The target is a bacterial gamma-glutamylcyclotransferase AIG2-like domain-containing protein.

Here is its sequence: MQHYLFVYGTLRQNANHPMHQLLAEHSCFGAMARYQARLYQVDYYPGAVPSNNSADQVVGELYQLIQPELLLPALDNYEECSPQFAQPHEYRREQQSVMLENGNSVVAWVYVYNRSTKGLTLIQSGDFLADKIAQ

And here is the minibinder we start from: MDEKYLELKEKLEEALLNSPDPSTLEGYYTYAGAAYEIIDEFVDELEDLSAERRRRIKRSARKSIFKGPEDAIDIVIKMLENQ

This is the structural model for those sequences.
Amino acid sequence: MQHYLFVYGTLRQNANHPMHQLLAEHSCFGAMARYQARLYQVDYYPGAVPSNNSADQVVGELYQLIQPELLLPALDNYEECSPQFAQPHEYRREQQSVMLENGNSVVAWVYVYNRSTKGLTLIQSGDFLADKIAQ
Amino acid sequence: MDEKYLELKEKLEEALLNSPDPSTLEGYYTYAGAAYEIIDEFVDELEDLSAERRRRIKRSARKSIFKGPEDAIDIVIKMLENQ
Repeated sequence: MQHYLFVYGTLRQNANHPMHQLLAEHSCFGAMARYQARLYQVDYYPGAVPSNNSADQVVGELYQLIQPELLLPALDNYEECSPQFAQPHEYRREQQSVMLENGNSVVAWVYVYNRSTKGLTLIQSGDFLADKIAQ
Repeated sequence: MDEKYLELKEKLEEALLNSPDPSTLEGYYTYAGAAYEIIDEFVDELEDLSAERRRRIKRSARKSIFKGPEDAIDIVIKMLENQ
């Protein structure tokens, strides 16, 4: 079974975050992709929530996982959705459909934001790094 | 509060120094285990914070330790200064 991971926040290649290197050591970059969702600024990191509106698009990166059995538990710990963390977890890891630039869809793991977005700022571009560059 | 932050910085710097490279699995678990405990204890000792505000500060600081102890401390200070 092939495992893919879609990342849209601090795990992205140019987020200047060492955890990307952990991802890169256990995966191959596949493509840029989009996830039909709304992107929110939580605090100093983003959260994506799925949307039924096709205008809502989150920009991210699709990785093919080489050793998902080693990587995913560490990422679950980093996103604090492992069983040792108190519920409700801030993120949940779910399989979601993402779209490549060629129009093909891929089912990938996504860390979906799992708390209320009330009061959070929408990142209108859908691209966490675009807003971070402007800062 | 300056001495509290200096103590926090020293503890986090020691945790980082005593850990393998955090970009490896071993280094990640070692550093995260030590640093999360330090962050949580520091934030739990702060007074006059709601449970939700403690959770947010802990979460942001824990995510930032991987950029370095200074980044985590800066985030704690910023979030304490912002109501």

Every structure and binding outcome that follows is a computational prediction, and none has been measured.

Our first step, S23N, leaves the binder's predicted hold on the target looser. Position 23 sits in a binder loop, where serine and asparagine both rest against the target's Q21. The contacts don't explain the loss. We keep the starting design as the parent sequence, meaning the best design so far, on which each step builds.

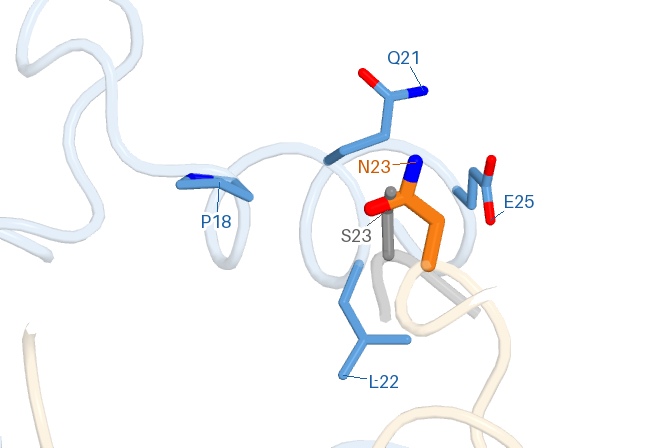
S23N near the target's P18, Q21, L22 and E25, with the old side chain gray, the new one orange and target residues blue. Dashes in these pictures mark polar contacts in a single prediction; the description keeps to bonds found in a majority of the models.

Next, Y36I/R59I/R62H/K63H computes as strongly negative for binding against the parent sequence. In the binder's third helix, R59 forms salt bridges with the target's E79, E80 and E90, while R62 pairs with target E80 and K63 with target E79. Binder Y36, in the second helix, only grazes the surface. The variant can't be placed reliably, so we have no new contacts to read. Removing so much positive charge opposite an acidic patch is a likely cause, though we can't single out one change.

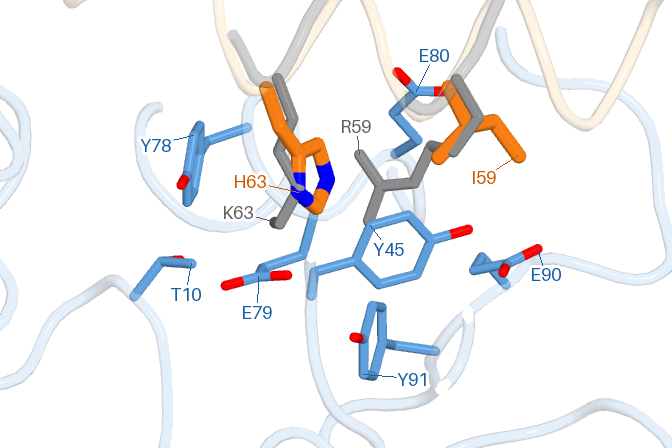
R59I and K63H, with target residues including Y45, Y78, E79, E80 and E90.

Predicted binding after V76I is stronger. This position lies in the binder's fourth helix, and neither valine nor isoleucine makes a lasting contact with the target. The extra carbon might improve the binder's own packing, but the interface offers no explanation. V76I joins the parent sequence.

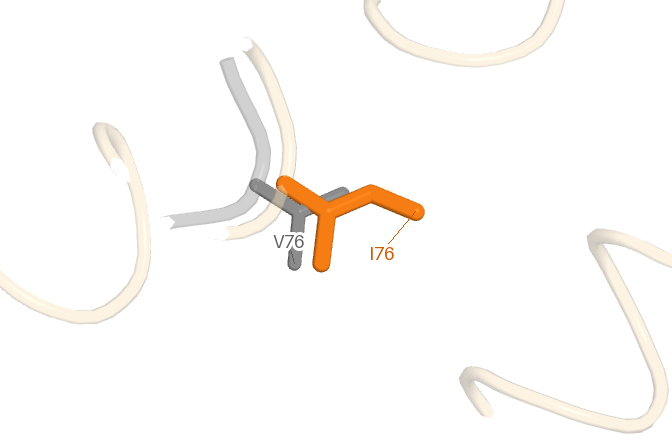
V76I, with no target residue near enough to be drawn.

Now we change the binder by S23F/Y28F/Y29L/D71L, and the predicted outcome is a steep decline in binding. In the parent sequence, Y28 of the second helix nestles among the target's M19, L22, A74, N77 and Y78, with hydrogen bonds to N77 and the Y78 backbone. Binder Y29 bonds to the backbone of target A74, binder S23 meets target Q21, and binder D71 has no stable partner. The variant has no trustworthy bound arrangement, so we can't say which change does the damage. We set it aside.

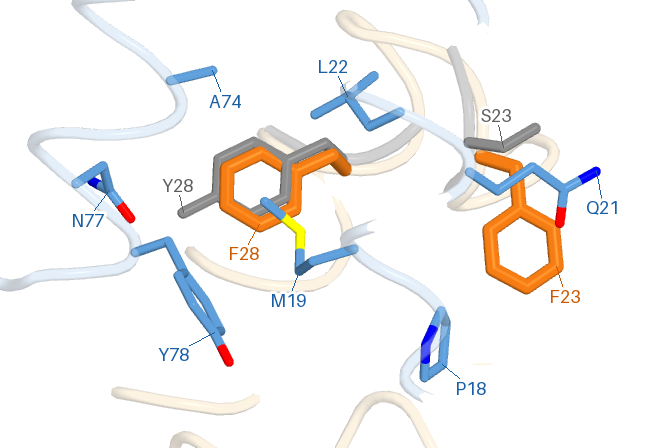
Y28F and S23F, with target residues including M19, Q21, L22, N77 and Y78.

I75E is expected to make the binder bind much worse. In the fourth helix, I75 lies against Y44, in a loop of the target. Glutamate hardly reaches that ring, and the binder's nearby M79 also loses contact with target D43 and Y44. The likely lesson is that this aromatic side chain needs a nonpolar surface here, which a carboxylate can't supply. Isoleucine stays.

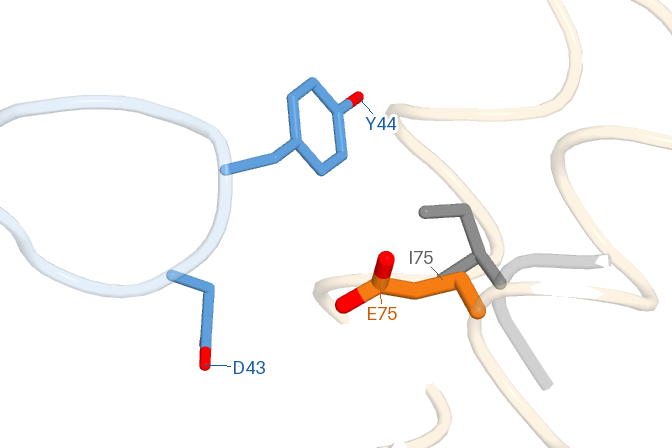
I75E beside the target's D43 and Y44.

Y28F, on its own, leaves the modelled grip tighter than that of the parent sequence. Phenylalanine keeps the ring's contacts with target M19, L22, A74, N77 and Y78, and gives up the hydrogen bonds to N77 and the Y78 backbone. Why might that help? A hydroxyl has to shed water to enter a largely nonpolar site, and its new bonds may not repay that cost. We carry Y28F forward.

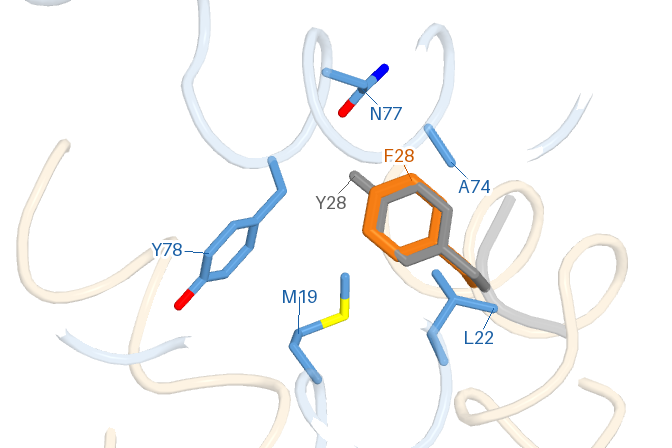
Y28F among the target's M19, L22, A74, N77 and Y78.

Computed against this new parent sequence, P22I/S60N/K63I/N82E comes out positive for binding. In the third helix, S60 only skimmed the target, whereas N60 sits against target D43 and Y45 and hydrogen bonds to D43 and the Y44 backbone. In the fourth helix, E82 turns a faint contact with target Y44 into a hydrogen bond. Binder I63 loses the lysine's salt bridge to target E79 and its contacts with Y78, but still meets Y45 and keeps its backbone bond to H17.

Elsewhere, the binder's loop residue I22 now brushes target P18 and L22, and binder M79 lets go of target D43. Better hydrogen bonding around D43 and Y44 plausibly outweighs the losses, but the credit belongs to the group, and all four changes enter the parent sequence.

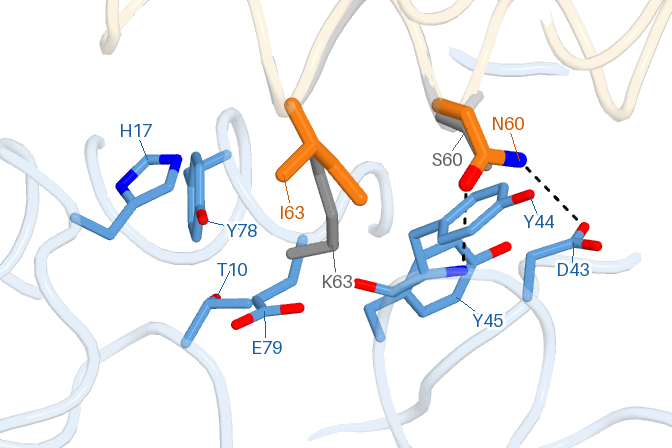
K63I and S60N, with target residues including H17, D43, Y44, Y45 and E79.

After S23V/F66L/K78V/M79Y, binding is predicted to be weaker. Binder V23 still meets target Q21, and L66, in the third helix, reaches the same target H17, M19 and Y78 as phenylalanine did. The visible differences cluster around target Y44. Binder V78 scarcely reaches it, where lysine lay against it, and binder N60 and E82 lose their hydrogen bonds to it. A new bond from binder Y79 to target D43 apparently doesn't compensate, and we keep none of these changes.

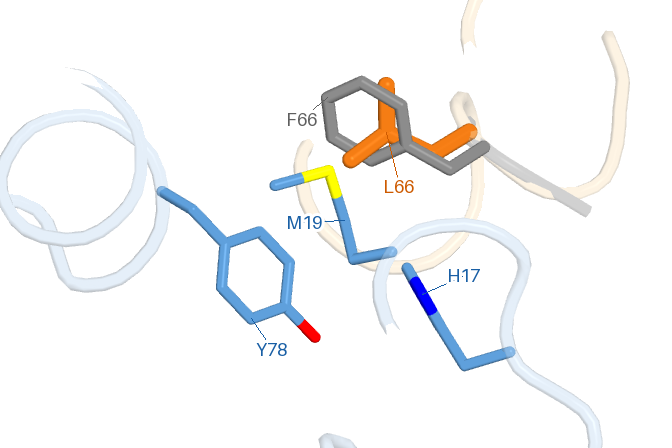
F66L beside the target's H17, M19 and Y78.

The next change is D71A, and the computed outcome is essentially no difference in binding. Neither side chain at this fourth-helix position engages the target steadily, so the charge seems to matter little to the interface. The parent sequence keeps D71.

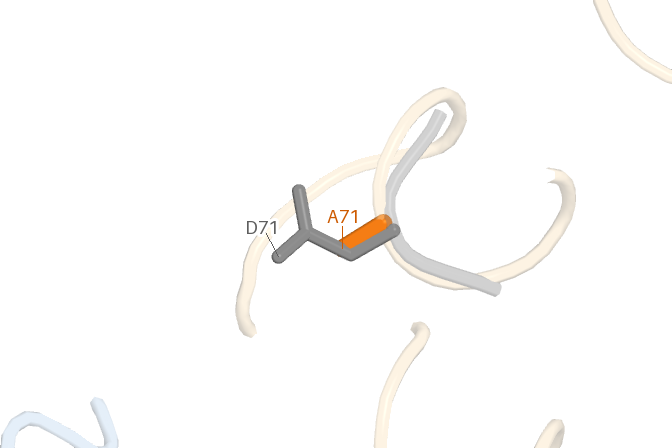
D71A, with no target residue within drawing distance.

S23L/L25M/Y29I/R55D makes the binder, by prediction, bind far worse. Binder L23 stays against target Q21, and M25, in the second helix, adds target L22 and L71 to its neighbours H26 and L70. But I29 loses the tyrosine's contact and hydrogen bond with target A74. In the third helix, D55 trades the arginine's salt bridge to target E90 for one to target R115, while binder E52 loses its own bridge to R115. Binder N60 also loses its bond to the target's Y44 backbone. The losses seem to outweigh the gains, and the parent sequence stands.

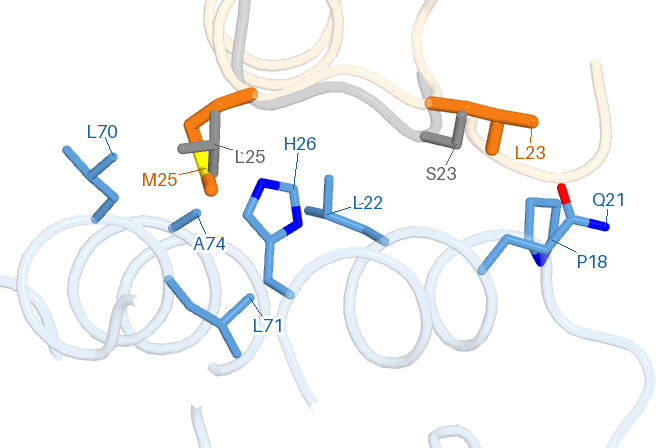
L25M and S23L, with target residues including Q21, L22, H26, L70 and L71.

R56I/I63M/F66W/K67R leaves the predicted hold much looser. All of these lie in the third helix. Binder M63 adds contacts with target T10 and Y78, and W66 and R67 both reach target P18. Meanwhile, I56 replaces a salt bridge to target D43 with simple contact against D43 and Y45. Target Y44 gains a hydrogen bond from binder K78 and loses the one from N60. Putting a nonpolar group beside an aspartate may be costly, or the bulkier residues may fit poorly. Touching more of the target isn't enough, and we drop the set.

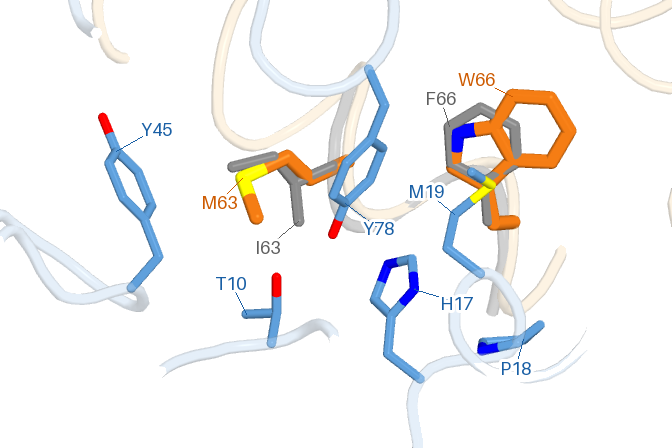
F66W and I63M near the target's T10, H17, P18, M19, Y45 and Y78.

R55D alone, computed against the parent sequence, is negative for binding. Binder R55 sits close to the target's R115, so you might expect reversing its charge to relieve a repulsion. But the arginine also lies along R115 and bridges to target E90. The short aspartate loses that bridge and makes only glancing contact with R115, and binder E52's bridge to R115 disappears too. R55 appears to support a wider network of charges, so it stays.

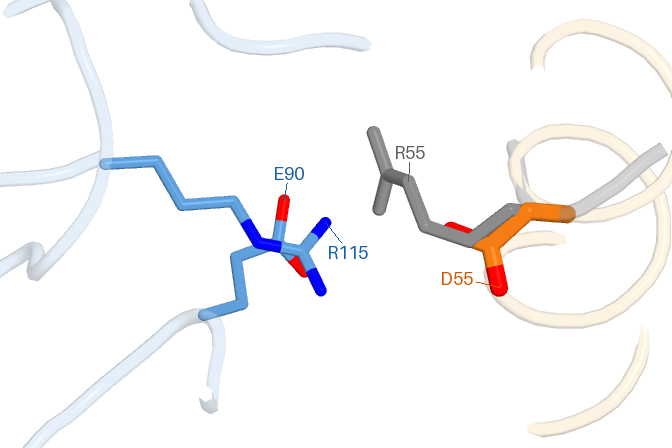
R55D with the target's E90 and R115.

Modelled binding after R55L/I63Q/K78T/M79N is far weaker. Binder L55 has no lasting target contact, and T78 and N79 retain only a trace of the contact with target Y44. The salt bridges from binder E52 to target R115 and from binder R56 to target D43 vanish, as does binder R59's bond to the target's Y78 backbone. There are gains, including hydrogen bonds from binder Q63 to target Y78, but weakening both the charged network and the cover over Y44 probably overwhelms them. Nothing is carried forward.

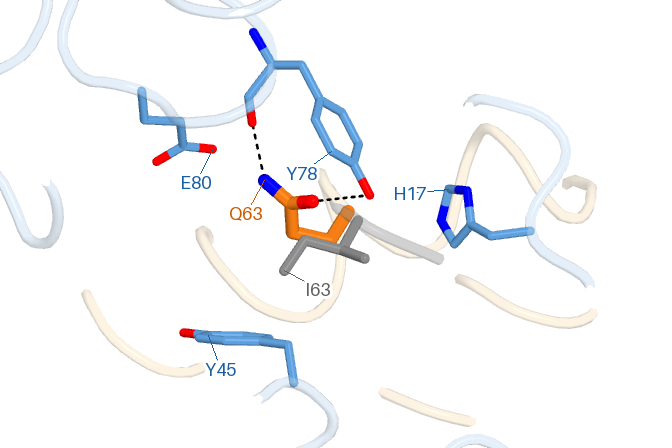
I63Q near the target's H17, Y45, Y78 and E80.

We then make L25I/Y29K/R53T/S64A, and the expected outcome is roughly unchanged binding. Binder I25 keeps target H26 and L70 and adds L71, while K29 loses the tyrosine's interactions with target A74. Positions 53 and 64, in the third helix, have no steady partner before or after. So Y29 can be replaced in this company, either because it contributes little or because another change compensates. The parent sequence remains as it is.

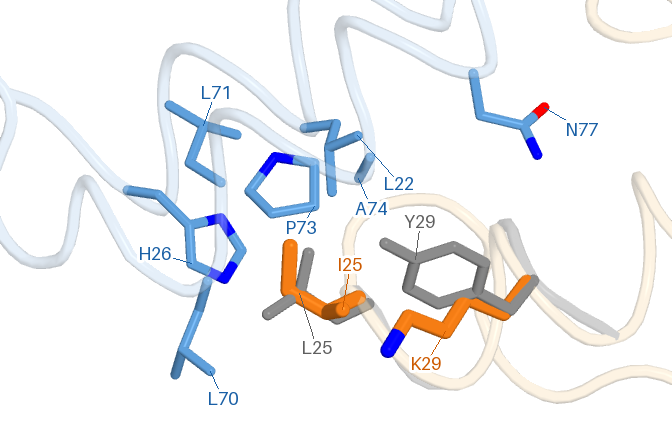
L25I and Y29K, with target residues including H26, L70, L71 and A74.

N60Y is predicted to make the binder bind worse. Tyrosine still hydrogen bonds to target D43 and lies against D43, Y44 and Y45, but it bonds to the backbone of target V42 instead of Y44. Its neighbours feel the difference: binder R59 exchanges contact with target Y45 for Y91, and binder F66 loses target H17. That suggests the large ring nudges the third helix out of its seat. We keep asparagine.

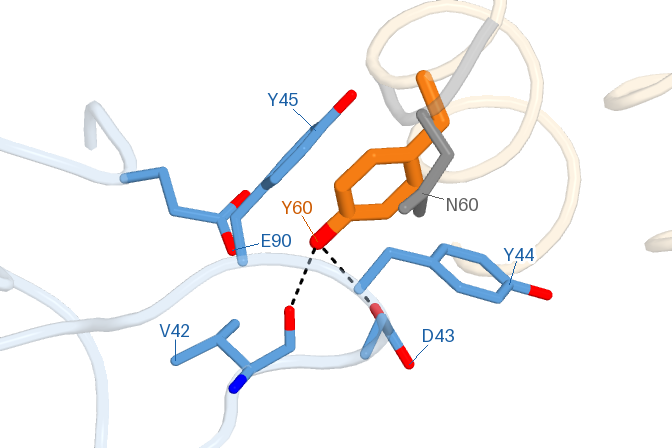
N60Y beside the target's V42, D43, Y44, Y45 and E90.

R59P leaves the computed hold on the target far looser. The arginine bridges to target E79, E80 and E90, bonds to the Y78 backbone and leans on Y45. With proline, no dependable binding position emerges. Proline removes the charge and also tends to break a helix, so we can't separate the lost contacts from damage to the fold. R59 is retained.

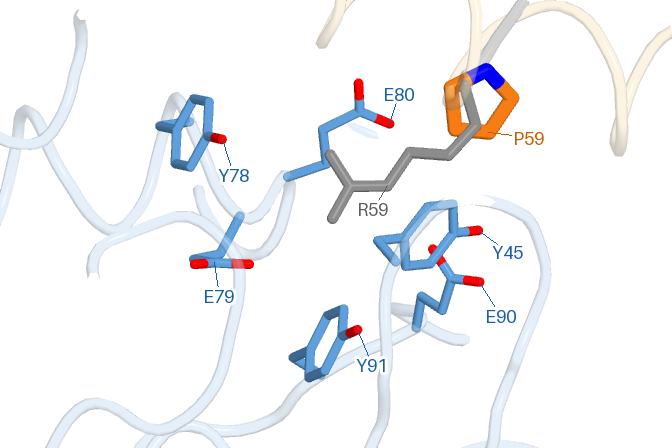
R59P laid onto the parent sequence's pose, with the target's Y45, Y78, E79, E80, E90 and Y91.

Against the parent sequence, L25I/F28Y/Y29E/R53T computes as about flat for binding. Binder Y28 keeps the ring contacts and hydrogen bonds to target N77 and the backbones of A74 and Y78. Binder I25 keeps target H26 and swaps L70 for L22 and L71, E29 loses target A74, and T53 stays out of the interface. Since Y28F helped on its own, the other changes may offset its reversal, or the hydroxyl's cost may depend on its surroundings. These changes aren't adopted.

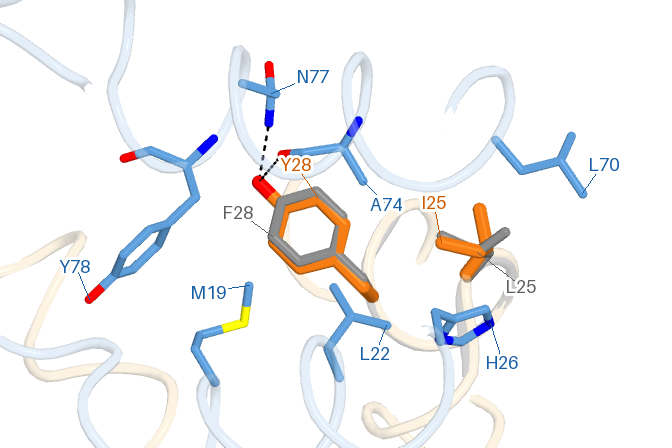
F28Y and L25I, with target residues including M19, L22, H26, A74, N77 and Y78.

The best design overall is therefore the one from the seventh step, carrying P22I/Y28F/S60N/K63I/V76I/N82E. It is predicted to bind far better than the start, with a confidently modelled interface.

Here is its sequence: MDEKYLELKEKLEEALLNSPDISTLEGFYTYAGAAYEIIDEFVDELEDLSAERRRRIKRNARISIFKGPEDAIDIIIKMLEEQ

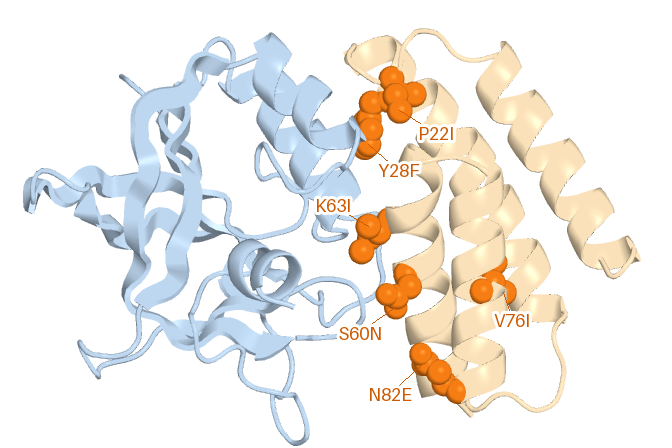
The whole final complex, with the target pale blue, the binder pale orange and side chains that differ from the start as orange spheres.

So what does this target want? The predictions favor a third helix with long, positive side chains facing its acids: binder R59 at target E79, E80 and E90, supported by R55 at E90, R56 at D43 and R62 at E80, with binder E52 answering target R115. They favor nonpolar rings near target M19 and Y78, supplied by binder F28 and F66, and an aliphatic residue at binder position 25, near target H26 and L70.

Around the target's loop from D43 to Y45, they favor nonpolar contact from binder I75, along with I63, M79 and the long side chain of K78, plus hydrogen bonds from a compact N60 and from E82. Several of those preferences rest only on grouped changes. Away from the interface, isoleucine is preferred to valine at binder position 76, while positions 53, 64 and 71 look tolerant, as does position 29 at the interface in some combinations.

What the predictions advise against is stripping or reversing the third helix's arginines, putting proline at binder position 59, crowding position 60 with a large ring, or placing a negative charge at position 75. And they favor judging each new contact by what it displaces around it.